Q: How can a small helical binder cover a protein surface where oily and aromatic side chains lie among charged and polar ones? The target is an antibiotic biosynthesis monooxygenase from Chloroflexota.

Target sequence: MFVVCNRVSIHPDHAPQFEAMFMSRAHKVDQMPGFVSFQLLKPMKASDGYVVMVTWESKEHYHAWLKSESFHQGHSRTGSLPEGTMTSPQTIELYELLEHTRAEVS

Starting binder, 72 residues: SERERVLREIERLRRFYSMLTDLMGGQPPSADVPAEEAEQIKQAYGVDELMDHPSILRRRIDELEAEYRALQ

Here is the predicted structure of the unmutated complex.
Amino acid sequence: MFVVCNRVSIHPDHAPQFEAMFMSRAHKVDQMPGFVSFQLLKPMKASDGYVVMVTWESKEHYHAWLKSESFHQGHSRTGSLPEGTMTSPQTIELYELLEHTRAEVS
Amino acid sequence: SERERVLREIERLRRFYSMLTDLMGGQPPSADVPAEEAEQIKQAYGVDELMDHPSILRRRIDELEAEYRALQ
């Protein structure tokens, strides 16, 4: 599996609005071939960032998603976040998932 | 001015980087990127390179920001 992490530093005064945006998000990515999961991680320390994490069955599925959306003209979302919401540039990290062990009762 | 030209380039690359990172996070873009700007950046860097190594844009933006701070 293939994991994409977008790390986003959010000013505390804007965190509720940022979180609400994800709770009301369109779930278009959820319908894509090879989509596995979407996870939003809230930092426990203010110095850490949020993580928007998307898991794909393969890198090829991730590429197909980007090609279906990323190179069209973008559209601003209604109710864009206030200026200064992000306190530093976003960081993208790409991972191959080597192990995923879940708890079991045997 | 050169300073203004560098700033406009920074803004152009920042808009595209923001769009790309939103999409990589499974989100619709929050920034409006004109189609001509997107096409120019895709041609300059390559689609596959941008998808696999988005840090190349982050690094270029950082270089231009340093250049901007050095100009009068």

A: It has to bury nonpolar groups while leaving polar ones with partners or water. Every structure and change in binding here is computed, not measured. Each variant is compared with the reference, the best design so far.

Q: Might the binder variant with Q27R, Y45F and M51E be expected to bind more poorly?

A: Yes, far more poorly, with no reliable pose. M51 lies against target H63, L66 and K67, where glutamate may bury a charge. But Q27, beside target F22 and R25, changes too, as does Y45, which has no lasting contact, so blame is unassigned.

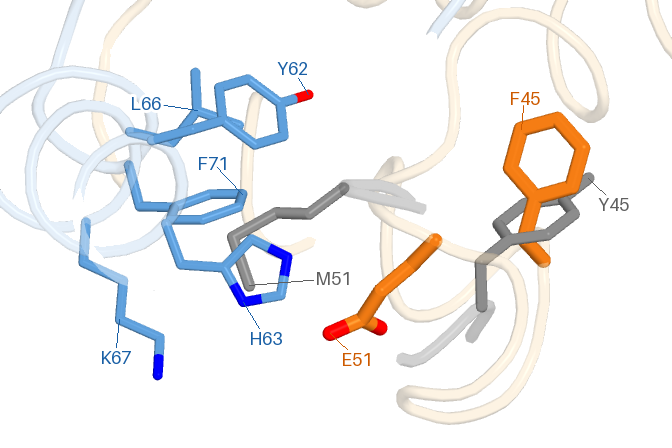
M51E and Y45F on the earlier pose near target Y62, L66 and F71, with old side chains gray, new ones orange and target residues blue. These views use one predicted model apiece and draw its polar contacts as dashes; a bond that most other predictions lack is treated as absent in the text.

Q: Pick the word for predicted binding with L23E and V47L: stronger or weaker?

A: Weaker, and the placement is uncertain. L23 rests against target E69 and S70, and V47 against target F71. A glutamate beside E69 could be repelled.

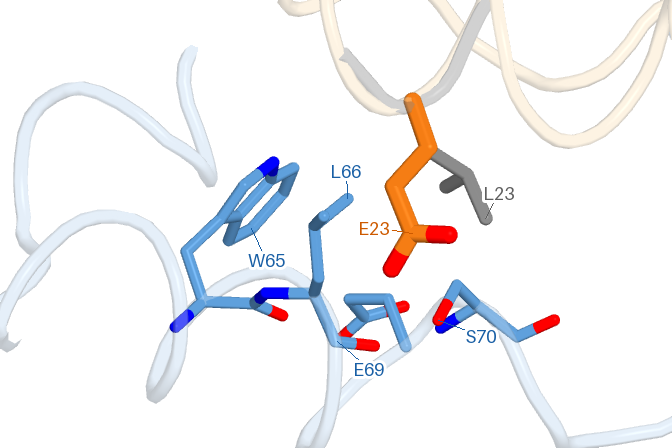
L23E on the earlier pose, near target W65, E69 and S70.

Q: Do S30Q and M51F improve predicted recognition?

A: No, it worsens greatly, and no dependable pose emerges. Loop residue S30 only grazes target S76 and S80. M51 fits against the target helix bearing L66, where a rigid ring may be awkward.

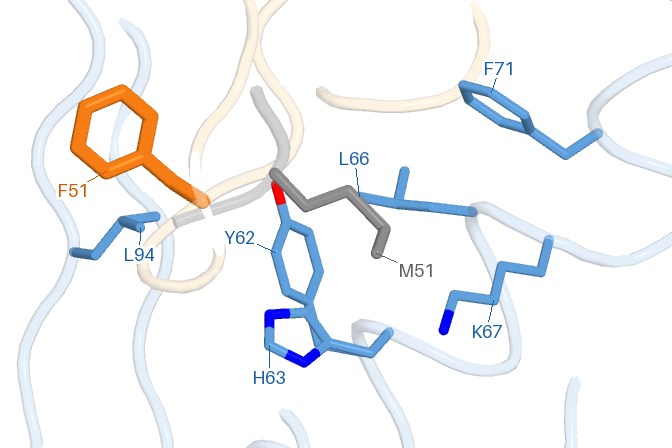
M51F near target H63, L66 and K67.

Q: Should we expect poorer binding from Y17F with P28Q?

A: No, it should be better, and this becomes the reference. F17 gives up tyrosine's hydrogen bond to the target Q90 backbone. Q28 forms a backbone hydrogen bond to target R77, which proline only brushes. That bond may help, but neither replacement is isolated.

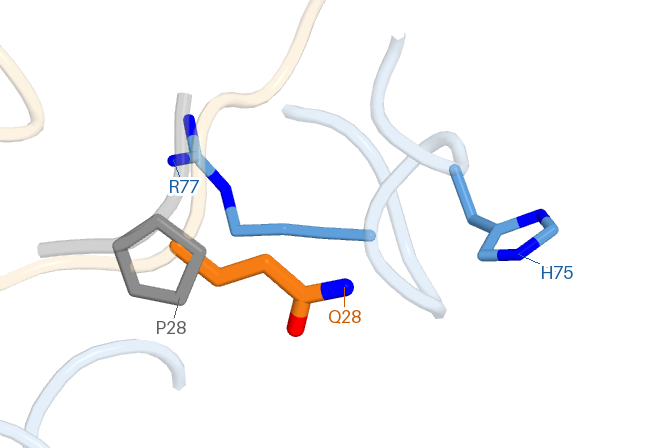
P28Q near target H75 and R77.

Q: Is modelled binding stronger or weaker with L23I and M51F?

A: Weaker. I23 keeps the backbone hydrogen bond to target W65 and adds contact with L66. F51 retains methionine's neighbours but loses its backbone bond to target Y62, a possible cost.

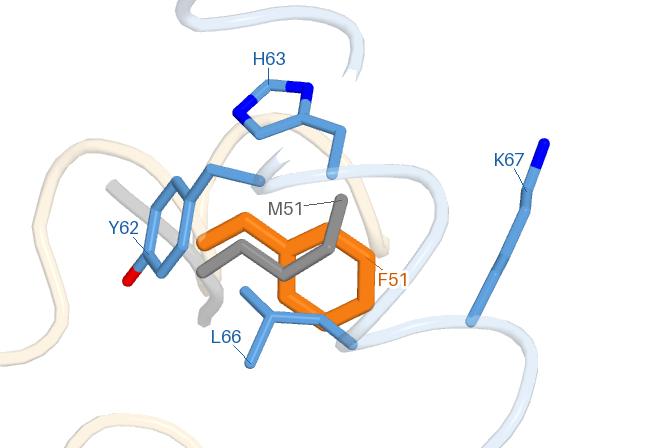
M51F near target Y62, H63, L66 and K67.

Q: Would D22Y and P54M improve recognition in the model?

A: No, it falls sharply, leaving no trustworthy pose. Tyrosine cannot keep D22's salt bridge with target R77, and methionine replaces a compact proline in the fourth helix, against target I92. Either could matter.

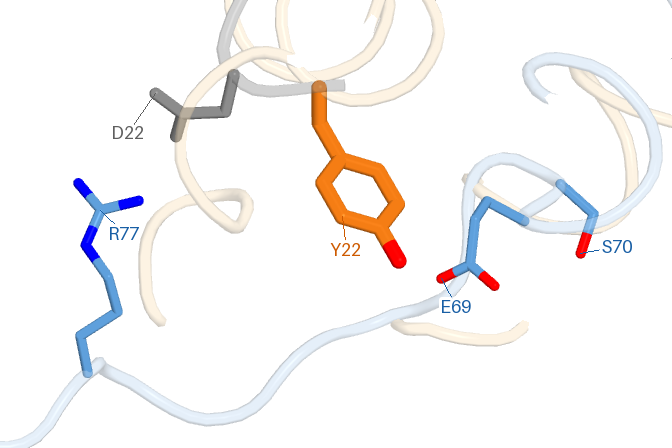
D22Y on the earlier pose, near target E69, S70 and R77.

Q: Might M24A with S30Q be expected to bind more poorly?

A: No, it should bind far better, and it is the new reference. A24 still meets target I92, while Q30 hydrogen-bonds to R77 and lies against S80, improving on serine's glancing touch. Binder L23 gains contact with target W65 and L66, perhaps because alanine lets the first helix settle closer.

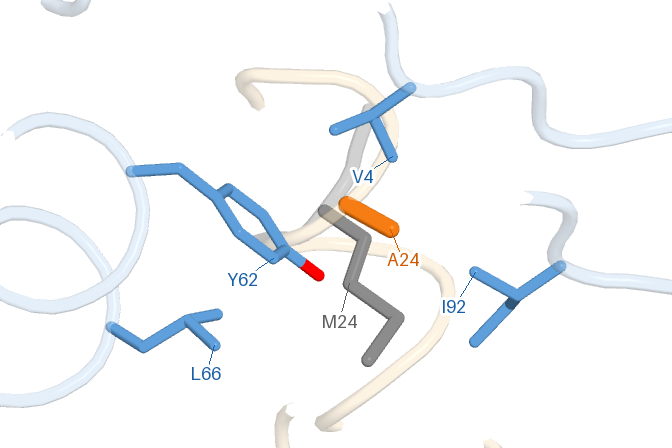
M24A near target V4, Y62, L66 and I92.

Q: Stronger or weaker, by prediction, with Q28P and M51F?

A: Much weaker. The binder shifts, F51 loses methionine's contact with target H63, and binder L23 stops nestling against target W65. P28 loses only faint contacts with target K28 and R77.

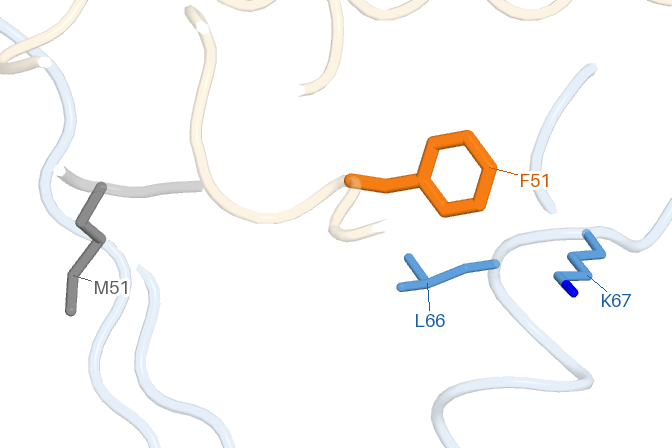
M51F near target L66 and K67, with the old binder laid onto the new pose.

Q: On this reference, do L23I and M51F improve computed recognition?

A: No, it worsens greatly. Both retain their target neighbours, and I23 adds E69 and S70, but binder F17 loses contact with target Q90 and T21 loses its hydrogen bond there. Every M51F variant fares worse, suggesting that flexible methionine fits better, although M51F never appears alone.

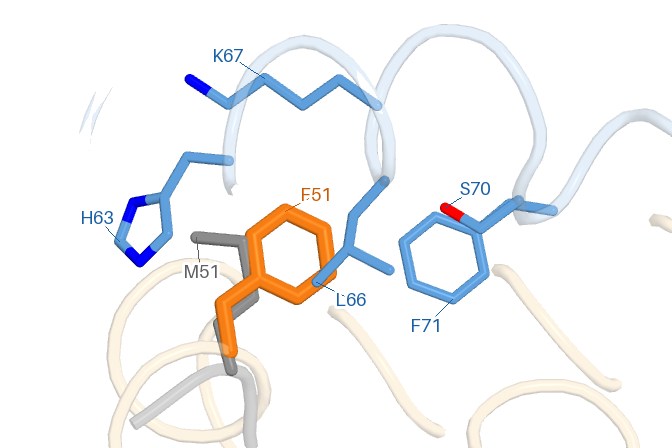
M51F near target H63, L66 and K67.

Q: Is poorer binding expected from Q28G with R58K?

A: Yes, much poorer, without a credible pose. Q28 only skims target K28 and R77, while R58 leans on target P89. Glycine may loosen the loop, and lysine lacks arginine's flat end.

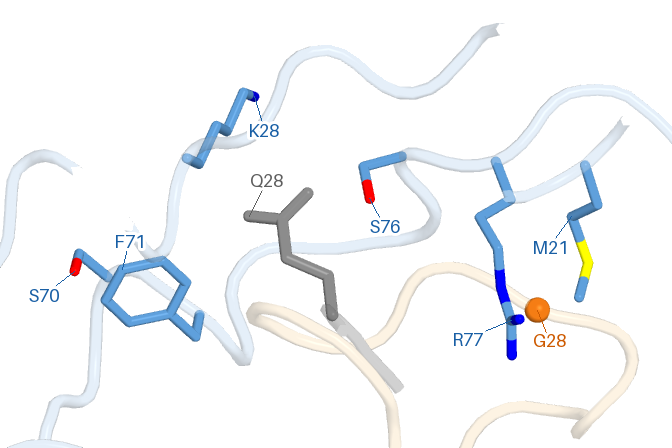
Q28G on the earlier pose, near target K28, S76 and R77.

Q: Which word fits predicted binding with T21L and G26P, stronger or weaker?

A: Weaker by far, and the pose is unresolved. T21 hydrogen-bonds to target Q90 and, through its backbone, N6. G26 sits near target V29, V54 and W65. Leucine may crowd the first site, or proline distort the loop.

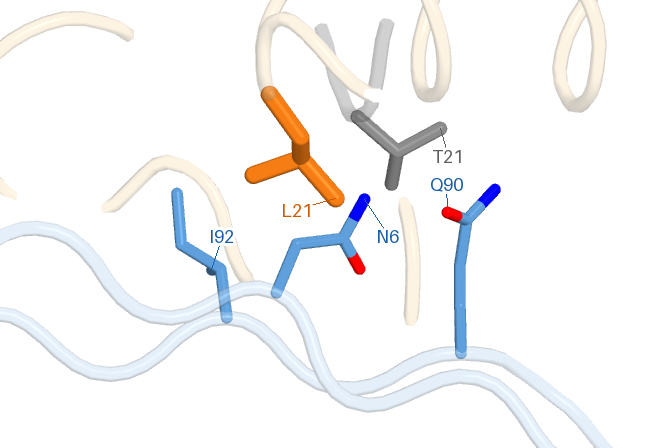
T21L near target N6, Q90 and I92.

Q: Do T21A, Q28P and K42F improve predicted recognition?

A: Yes, and this becomes the reference. A21 loses the hydrogen bond to target Q90 but keeps the backbone bond to N6, and binder D22 now bonds to Q90. P28, like glutamine, makes little contact. F42 covers target S70 and F71, where lysine has no stable hold. Aromatic contact is a plausible gain, though the credit cannot be divided.

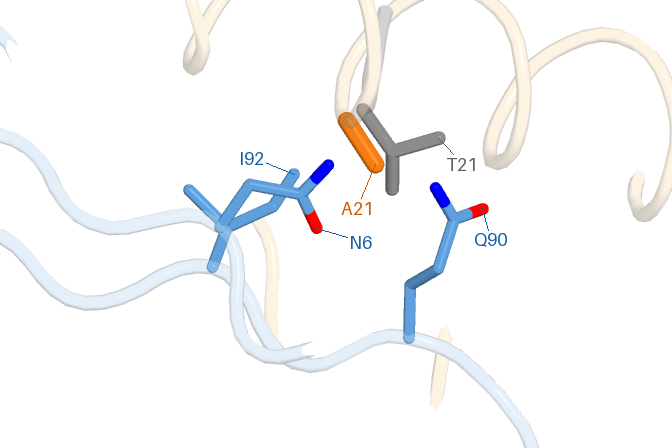
T21A near target N6, Q90 and I92.

Q: Might G26M with F42M be expected to bind more poorly?

A: Yes, far more poorly, with no reliable placement. The variant removes the ring against target F71 and adds bulk to the loop near target W65. Either could hurt.

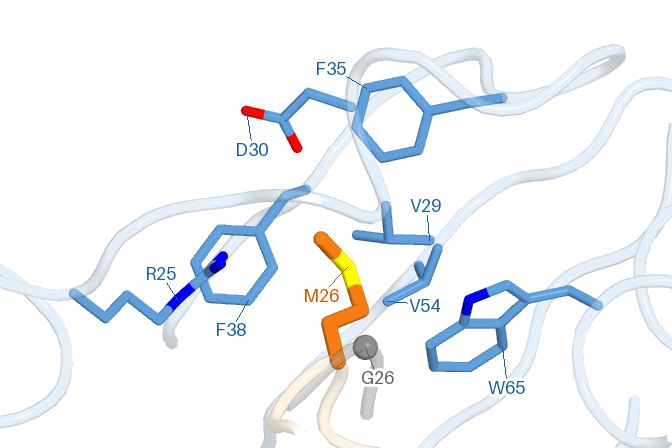
G26M near target V29, F38, V54 and W65.

Q: Stronger or weaker in the model with A24P and A31S?

A: Much weaker, with the pose in doubt. A24 lightly meets target V4, Y62 and I92, and A31 brushes target R77. Proline lacks a backbone NH and may disturb the first helix.

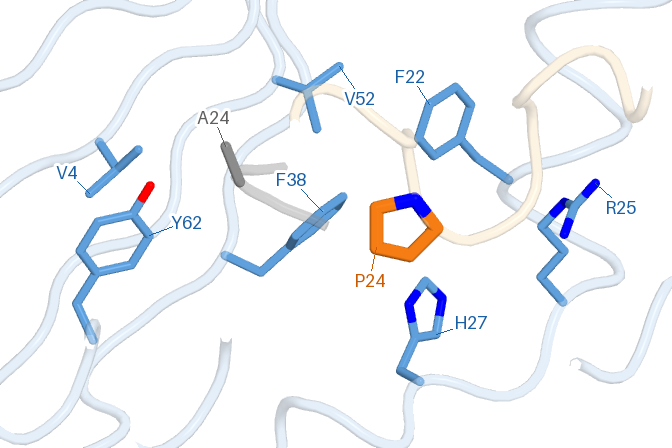
A24P on the earlier pose, near target V4, F22 and Y62.

Q: Do P29M and R58F improve computed recognition?

A: No, it drops steeply. M29 trades proline's contact with target H75 for glancing ones, while F58 still meets target P89. The hydrogen bonds from binder A21 to target N6 and binder D22 to target Q90 vanish, perhaps because the loop rearranges.

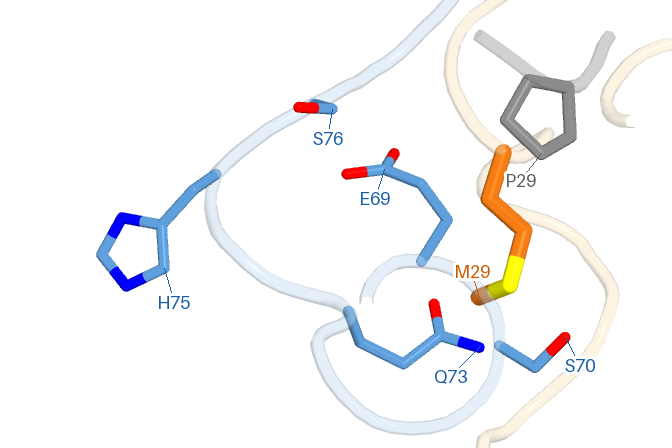
P29M near target E69, H75 and S76.

Q: Should L23I with G26L be expected to bind more poorly?

A: Yes, much more poorly. I23 keeps its backbone bond to target W65, and L26 presses against target V29, F38, V54 and W65, far more contact than glycine makes. Yet binder A21 loses its bond to target N6, and binder D48 its salt bridge with target K67. Added bulk may displace the binder.

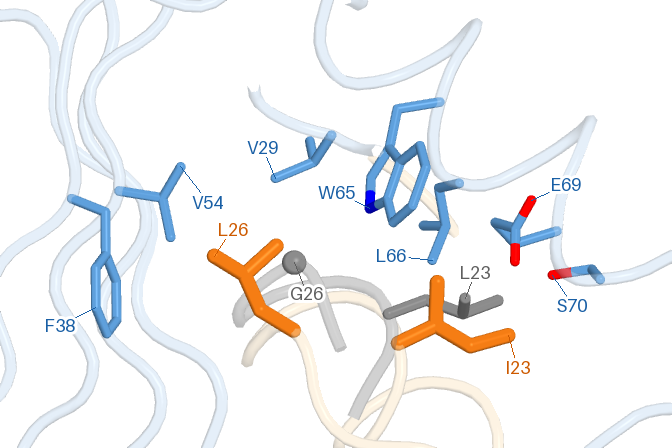
L23I and G26L near target V29, F38, W65 and L66.

Q: Which design is best overall?

A: The reference formed by T21A, Q28P and K42F, which also carries Y17F, M24A and S30Q and has its original P28 back. It is predicted to bind far better than the start, with a confident interface.

Final binder: SERERVLREIERLRRFFSMLADLAGGQPPQADVPAEEAEQIFQAYGVDELMDHPSILRRRIDELEAEYRALQ

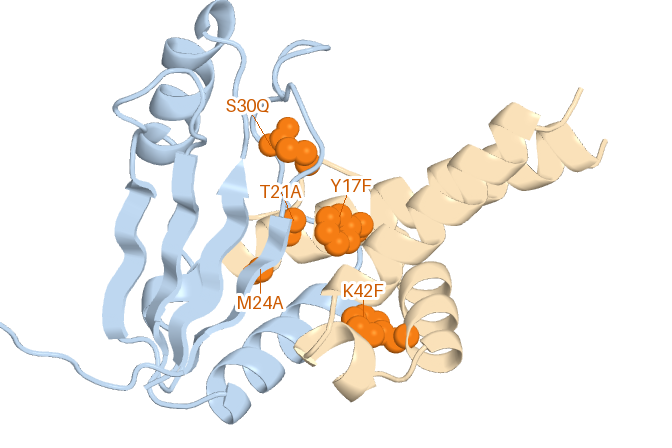
The final complex, with the target pale blue, the binder pale orange and side chains that differ from the start as orange spheres.

Q: What does this target want from a binder?

A: The predictions favor a first helix with small residues at 21 and 24, F17 against target Q90 and I92, and backbone hydrogen bonds from A21 to target N6 and L23 to target W65. They favor aromatic F42 against target F71, flexible M51 against target L66, and P29 and P54 against target H75 and I92. Polar support comes from binder D22, Q30, D48 and D52, paired with target Q90, R77, K67 and K59 respectively.

They disfavor replacing binder G26, L23 or M51, or placing leucine at 21 or proline at 24. Since replacements always come in groups, these preferences remain inferences, and extra contact at one position can come with lost bonds elsewhere.